Designing a minibinder against a bacterial immunity protein

Target, immunity protein 8 of a polymorphic toxin system: MNAEIKRLHSPDIHDLELYQPEVPEKFGFLLQVMVGPEGVDGEESFDIEVCTPKWLEETYGMNEVVIGRHHLIVREYNYQKIADTIQDFLRECTGESWIEVAEKVSRLGKWEFEDYID

Starting binder, 86 residues: RRLGRVLSLDLDPDGVSRLVYRDEAGRTVTVEFDSSAKPPPSLHPTERENMYRVQAYDPEGRFRTFHVLRNDPDDLVLVQQRVYRR

Computed backbone of the complex, before any changes:
């Protein structure tokens, strides 16, 4: 079973392909990577903070310790490079079940069912 | 774990979009959605059996998601929700 990107979405950015940050080296936004099994309907959300080092420096104070899970750190905004990096990561997320695949994808982004208890 | 029973779910890009549910305390909660937002309110299947994600912007522009378990066409259970604040 292989992972497939179903779509990319951001609550913060209206159009990811057309987005131009006001300061090219200082931005941060939430990216939702919708992932499901290749060739099968269905999708689940894996959330990533896409951000620059200058954004991190400005957002967190000198006395804050950041647990940096699920951050994609870039020097500038390049939609295609971000999408390609995510795709390359997902290419290695394989398994016998969706749960196994999703647990591997969750190393990249915060899975919407990570804390869900049946 | 249930957050409530869905009483109605309306997703109409040309009209009224809302989720109404009864919470664990027995209160009726109405969540209005912005039908004109882009993307509009929508329902997506997940990989969990009978589990669906509702996603929408509310009238204040906040992005919200709801996970709904459909035991049958007339029995929808709200099991998770999130508000993404800006």
């Amino acid at each position: 079973m292989n992972a497939e990107i179903k779509r990319l979405h951001s609550p913060d950015i209206h159009d990811l392909e057309l987005y131009q940050p006001e300061v090219p080296e200082k931005f941060g936004f939430l990216l939702q990577v919708m992932v499901g099994p290749e060739g099968v309907d269905g999708e689940e959300s894996f959330d990533i903070e896409v951000c620059t080092p200058k954004w991190l420096e400005e957002t967190y104070g000198m006395n804050e310790v950041v647990i940096g899970r699920h951050h994609l750190i870039v020097r500038e905004y390049n939609y295609q490079k971000i999408a390609d990096t995510i795709q390359d990561f997902l290419r290695e997320c394989t398994g016998e079940s969706w749960i196994e695949v999703a647990e591997k994808v969750s190393r990249l982004g915060k899975w919407e069912f990570e804390d869900y208890i049946d | 774990r249930r957050l409530g029973r869905v009483l109605s779910l309306d997703l109409d890009p040309d009209g009224v979009s809302r989720l109404v549910y009864r919470d664990e305390a027995g209160r009726t909660v109405t969540v209005e959605f912005d039908s004109s937002a882009k993307p509009p309110p929508s329902l997506h299947p997940t990989e969990r059996e009978n589990m669906y994600r509702v996603q929408a912007y509310d009238p204040e522009g906040r992005f919200r998601t709801f996970h709904v378990l459909r035991n049958d066409p007339d029995d929808l259970v709200l099991v998770q929700q999130r508000v993404y604040r800006r």

The site on the target includes a loop from Ser10 to His14, an acidic stretch around Glu43 and Glu44 with Pro37 and Trp98 nearby, and a tail bearing Glu112, Phe113 and Tyr116. All structures and binding changes here are computed predictions, not observations. Each trial edits the reference, the best binder so far, and is compared with it.

1. What does K38Y/R53P/Y57F do to the starting binder? Result: a large predicted loss. No reliable pose emerges, so new contacts cannot be read. Binder Arg53, in a strand, had formed salt bridges with target Glu43 and Glu112. Proline removes that charge and fits strands poorly, making it a plausible but unproven cause.

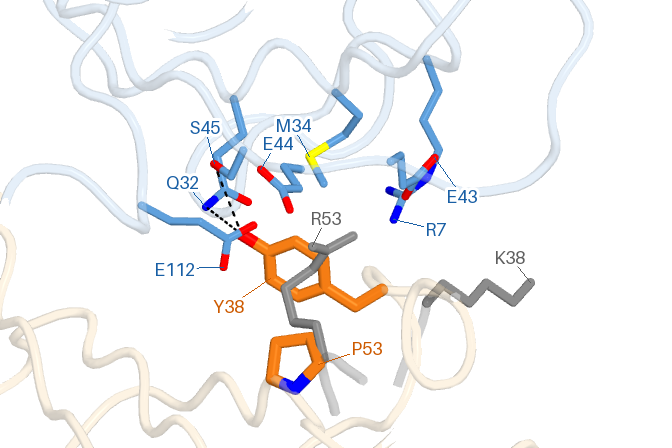
R53P and K38Y with target residues including Glu43 and Glu112; close-ups show old side chains gray, new ones orange and target residues blue. Dashes in these pictures mark polar contacts in a single prediction; only those that persist from model to model count as bonds in the text.

2. How does R48I/H67W/Q80M fare? Result: the predicted effect is negative. In the binder, loop residue Ile48 still lies against target Phe113 and Tyr116 but gives up the salt bridge to Asp118. Trp67 keeps histidine's contacts, while Met80 loses a hydrogen bond to the target Glu112 backbone. The pose also moves, so blame is hard to assign.

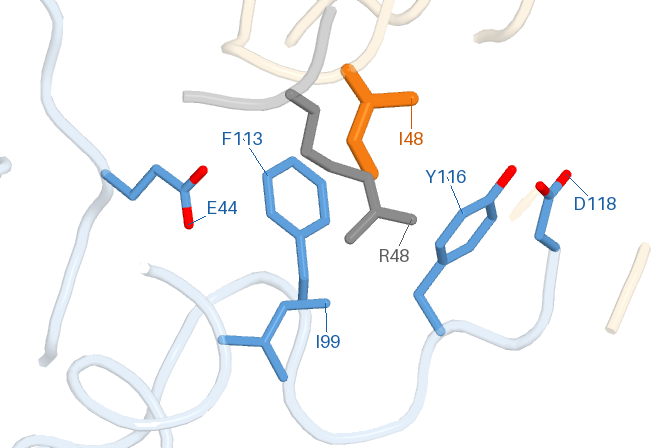
R48I with target Phe113, Tyr116 and Asp118.

3. What comes of K38Y/H44T/E47V? Result: the design is predicted to bind better and becomes the reference. Binder Val47, in a loop, nestles against target Pro37, Glu44 and Trp98 as glutamate did, and adds contact with Glu43. Removing a negative charge from this acidic patch probably helps, though the edits are not separated. Binder Tyr38 still rests on target His14, and Thr44 loses a hydrogen bond to target Arg7.

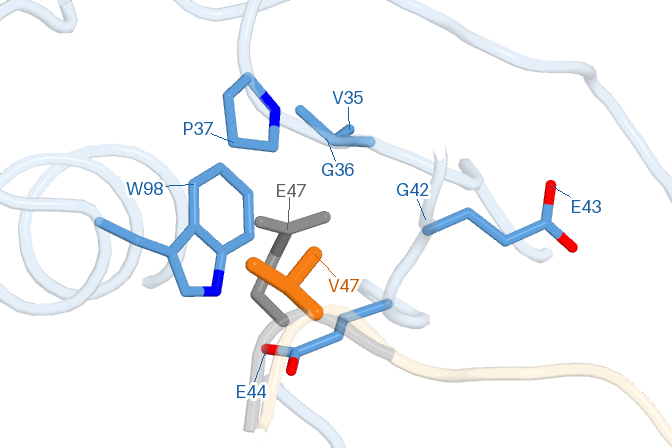
E47V with target Pro37, Glu43, Glu44 and Trp98.

4. What follows from V47L/M51K/R82D? Result: the predicted effect is strongly negative. Binder Leu47 keeps valine's contacts, and Lys51 even gains a salt bridge with target Asp118. However, binder Asp82, in a strand, loses arginine's hydrogen bond to the target Glu112 backbone. Placing an acid near that glutamate may be costly.

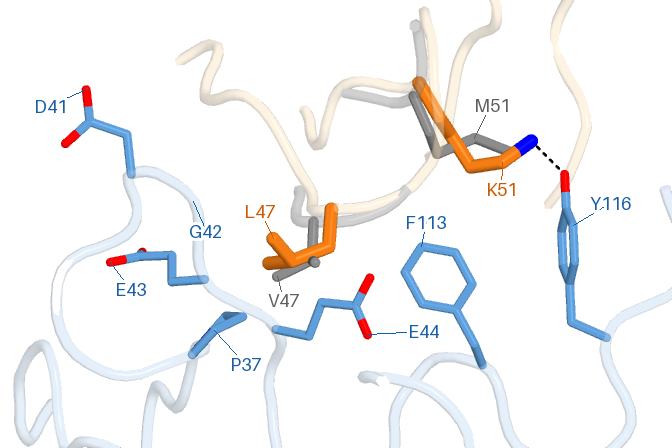
V47L and M51K with target Pro37, Glu44, Phe113 and Tyr116.

5. And T46S/M51T/R82E? Result: a predicted loss. Binder Ser46 gains a hydrogen bond to target Glu44 but leaves Phe113. The short Thr51 only grazes that ring, whereas methionine covered both it and target Tyr116. Binder Glu82 loses the bond to target Glu112. Thinner aromatic packing and the added acid could both contribute.

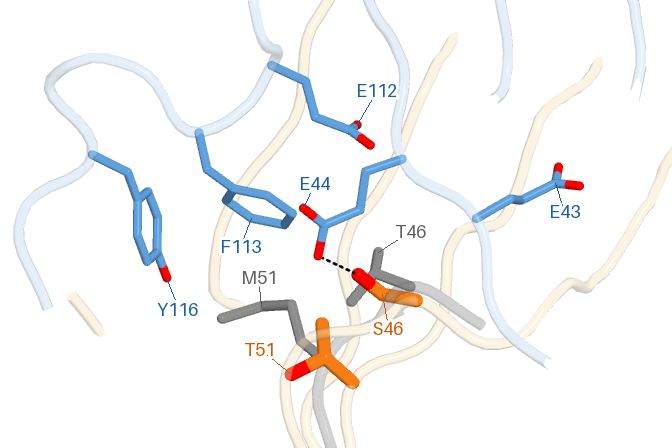
T46S and M51T with target Glu44, Phe113 and Tyr116.

6. How does F63Y/H67F/R82K compare? Result: this variant is predicted to bind worse. All these binder positions lie in strands. Tyr63 adds a hydrogen bond to target His9, and Lys82 keeps the one to the target Glu112 backbone. Binder Phe67 still packs but has no polar group to bond with target Glu112, a possible source of the loss.

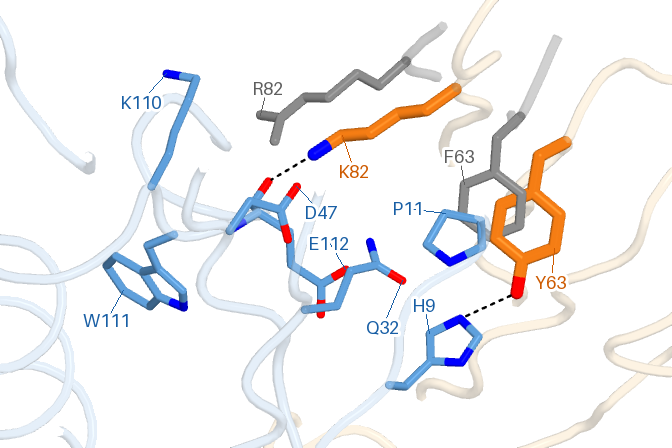
F63Y and R82K with target His9, Pro11, Lys110 and Glu112.

7. What does Q80L do alone? Result: predicted binding is about unchanged, and the reference stays. This binder strand position trades a hydrogen bond to the target Glu112 backbone for contact with Phe113, while staying against Tyr116. The extra nonpolar packing seems to offset the lost bond.

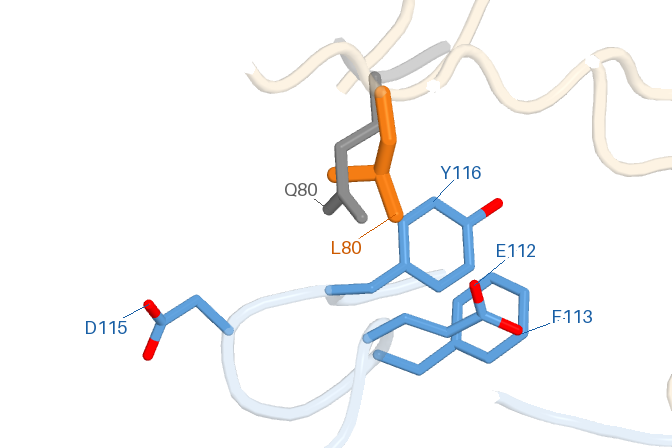
Q80L with target Glu112, Phe113 and Tyr116.

8. What about R48Q/F63K/Y84H? Result: the predicted effect is negative. Binder Gln48 loses contact with target Tyr116. The smaller His84 only brushes target Leu30 and Asp47, where tyrosine had packed and hydrogen-bonded, respectively. New hydrogen bonds from binder Lys63 to target His9 and Gln32 apparently do not compensate.

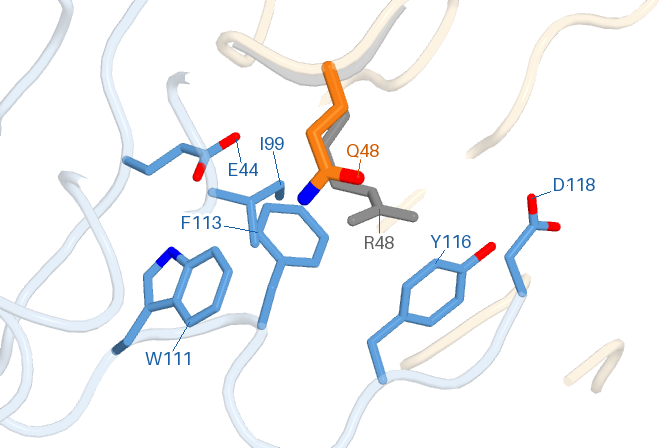
R48Q with target Glu44, Phe113 and Tyr116.

9. Where does T46P/V47N/Q80R lead? Result: to a large predicted loss. Binder Pro46 leaves target Phe113, and Asn47 loses all lasting contact, including the backbone hydrogen bond to target Glu44. Binder Arg80 adds a bond to the target Glu114 backbone, but the loop's withdrawal probably outweighs it.

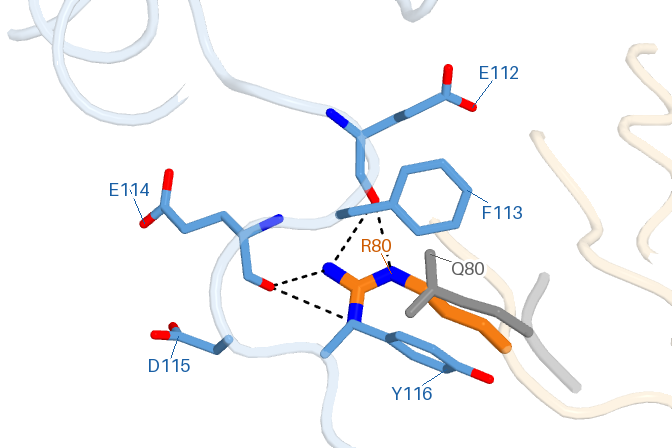
Q80R with target Glu112, Glu114 and Tyr116.

10. What is the effect of V47A? Result: predicted binding holds roughly level, so valine stays. Binder Ala47 gives up target Gly42 and Glu43 but keeps Pro37, Trp98 and the backbone hydrogen bond to Glu44. A small nonpolar side chain appears sufficient here.

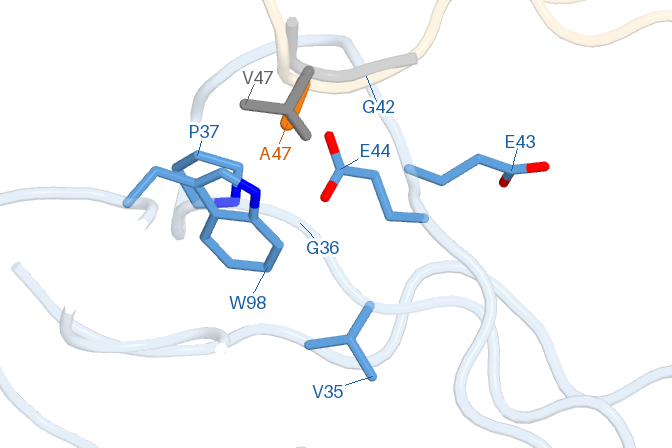
V47A with target Pro37, Glu44 and Trp98.

11. How does P45Q/V47H/V79L turn out? Result: the design is predicted to bind much worse. Binder Gln45 gains a backbone hydrogen bond with target Glu43, His47 keeps the contacts that sufficed for alanine, and Leu79 stays on target Tyr116. Binder Gln55 and Gln80 lose hydrogen bonds, but the contacts do not explain so large a drop.

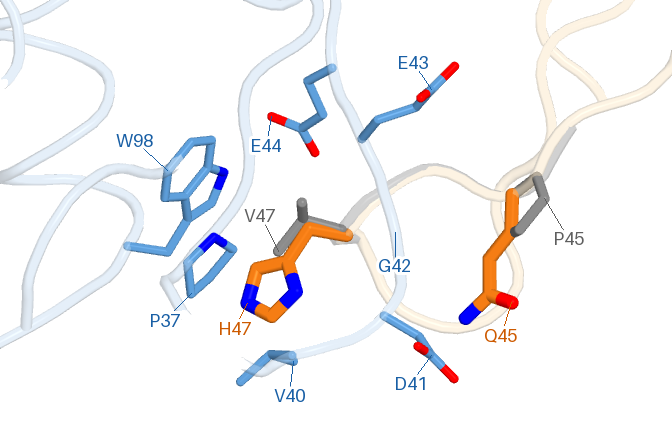
V47H and P45Q with target Pro37, Glu43, Glu44 and Trp98.

12. What happens with Y57R? Result: a large predicted gain, and a new reference. Binder Arg57, in a strand, keeps tyrosine's hydrogen bond to the target Pro11 backbone and adds a salt bridge with Asp12. Binder Tyr38 now also packs against target Pro11 and bonds to the backbones of Ser10 and Ile13. The charge pair may help seat this whole target loop.

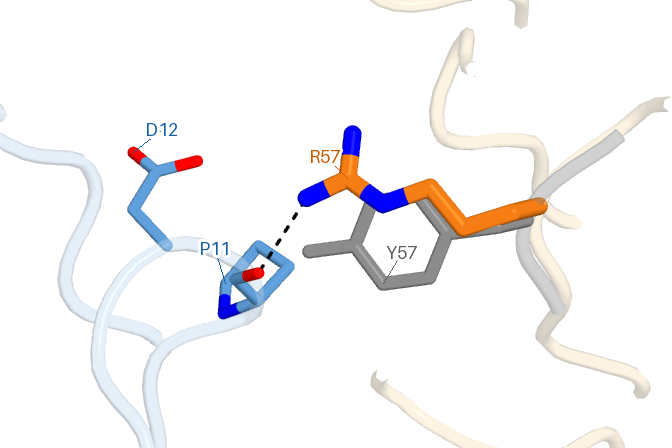
Y57R with target Pro11 and Asp12.

13. What does R1G/P45K/P59L bring? Result: the predicted effect is positive, and all three edits are carried forward. Binder Gly1 forms a backbone hydrogen bond with target Ile117, which arginine only grazed. Binder Lys45 pairs its backbone with that of target Glu43, perhaps helped by an amide hydrogen that proline lacks. Position 59 makes no lasting contact before or after. Individual contributions remain unknown.

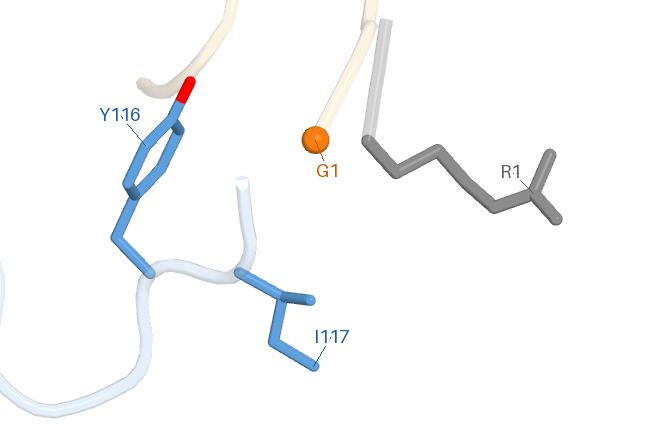
R1G with target Tyr116 and Ile117.

14. What does M51I/R57E/T65I yield? Result: a predicted loss. Binder Ile51 keeps methionine's packing on target Phe113 and Tyr116, and Ile65 adds only glancing contact. Binder Glu57 loses its hold on target Pro11 and Asp12. Reversing the charge opposite that aspartate is the likeliest cause.

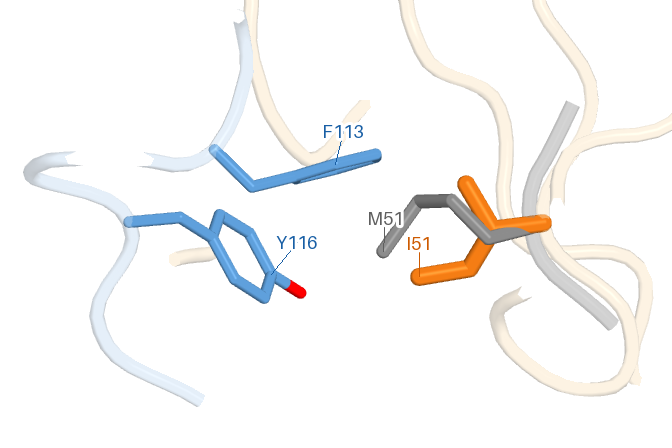
M51I with target Phe113 and Tyr116.

15. How does Y38D/R53V/V79S perform? Result: it is predicted to bind worse. Binder Asp38 bonds to target His14 but loses tyrosine's reach across Ser10, Pro11 and Ile13. Binder Val53 forfeits the salt bridges to target Glu43 and Glu112. A new hydrogen bond from binder Ser79 to target Tyr116 seems too little in return.

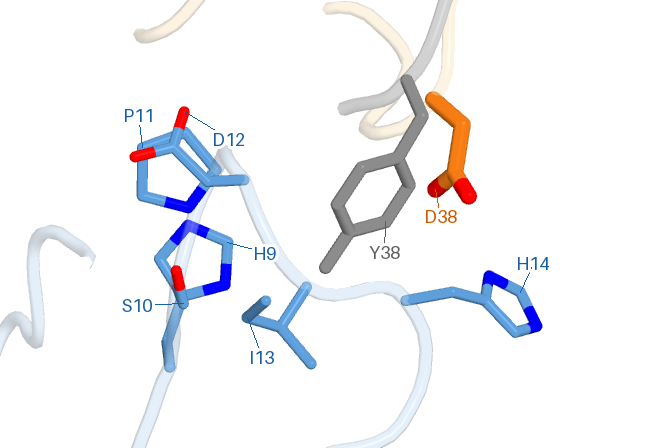
Y38D with target Ser10, Pro11, Ile13 and His14.

16. And P39G/K45D/V47A? Result: the predicted effect is strongly negative. Binder Gly39 gives up proline's packing on target His9 and Pro11, and neighbouring Tyr38 loses its bonds to the target backbone. Binder Asp45 brings an acid near target Glu43 and loses the backbone pairing. Binder Ala47 slips off target Pro37, but since V47A alone was neutral earlier, the other edits are likelier causes.

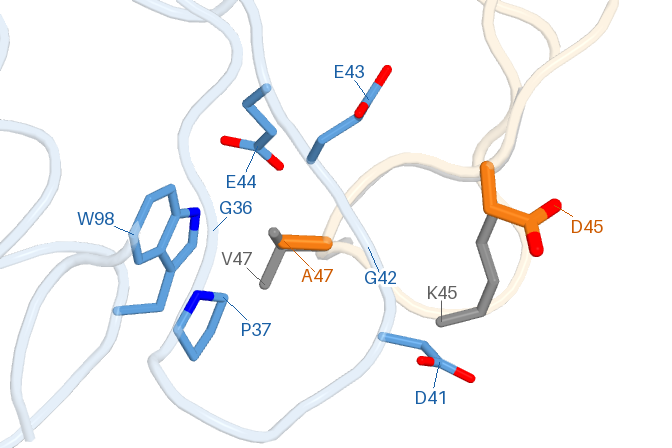
V47A and K45D with target Pro37, Glu43, Glu44 and Trp98.

17. What comes of Y38F/K45W/R53N? Result: a large predicted loss. Binder Phe38 keeps its packing but, lacking the hydroxyl, no longer bonds to the backbones of target Ser10 and Ile13. Binder Trp45 keeps the backbone pairing, while Asn53 hydrogen-bonds to target Glu112 but cannot form salt bridges. The lost bonds and lost positive charges may all matter.

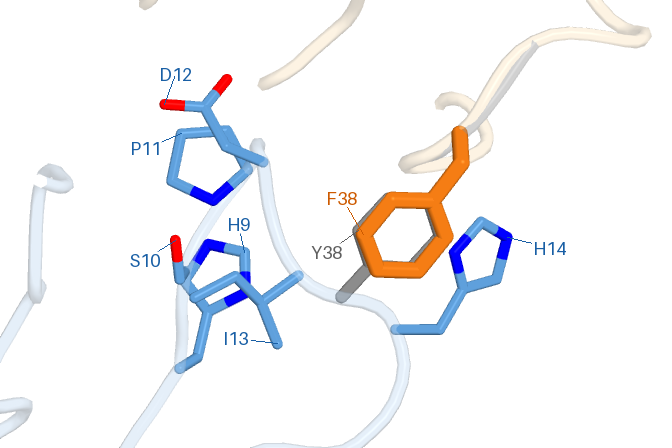
Y38F with target Ser10, Pro11, Ile13 and His14.

The best design is the reference from trial 13. It carries R1G/K38Y/H44T/P45K/E47V/Y57R/P59L and is predicted to bind much better than the starting binder.

Its sequence: GRLGRVLSLDLDPDGVSRLVYRDEAGRTVTVEFDSSAYPPPSLTKTVRENMYRVQARDLEGRFRTFHVLRNDPDDLVLVQQRVYRR

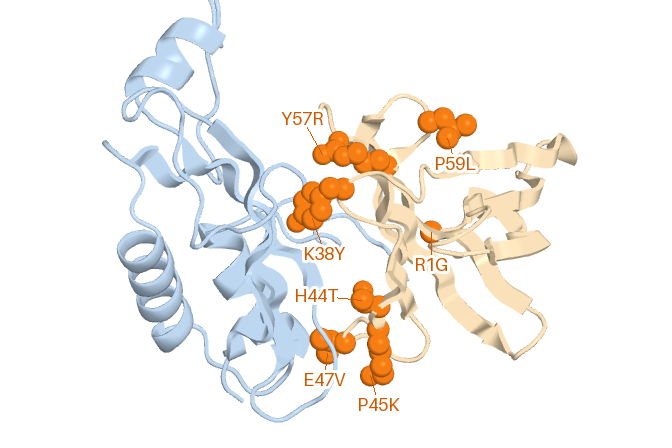
The final complex, with the target pale blue, the binder pale orange and side chains that differ from the start as orange spheres.

What does this target want? The predictions favor positive charge facing its acids. The clearest case is binder Arg57 opposite target Asp12, the only gain traced to a single edit. Mostly from combined edits, they also favor keeping binder Arg53 by target Glu43 and Glu112, Arg48 by target Asp118, and Arg82 by target Asp47.

For packing, the predictions favor binder Tyr38 and Pro39 on the target loop around Pro11, with tyrosine supplying both a ring and a hydroxyl. Binder position 47 suits a small nonpolar residue, valine or alanine, against target Pro37 and Trp98, while Lys45 pairs with the target backbone nearby. Binder Thr46, Met51 and Val79 cover the target's Phe113 and Tyr116 patch, where position 80 accepts glutamine or leucine. Binder His67 and Tyr84 combine packing with hydrogen bonds to target Glu112 and Asp47, respectively.

The predictions disfavor designs with acids at binder positions 38, 45, 57 or 82, proline at 46 or 53, glycine at 39, or leucine, asparagine or histidine at 47. Each of these came with other edits, so they are cautions rather than isolated effects.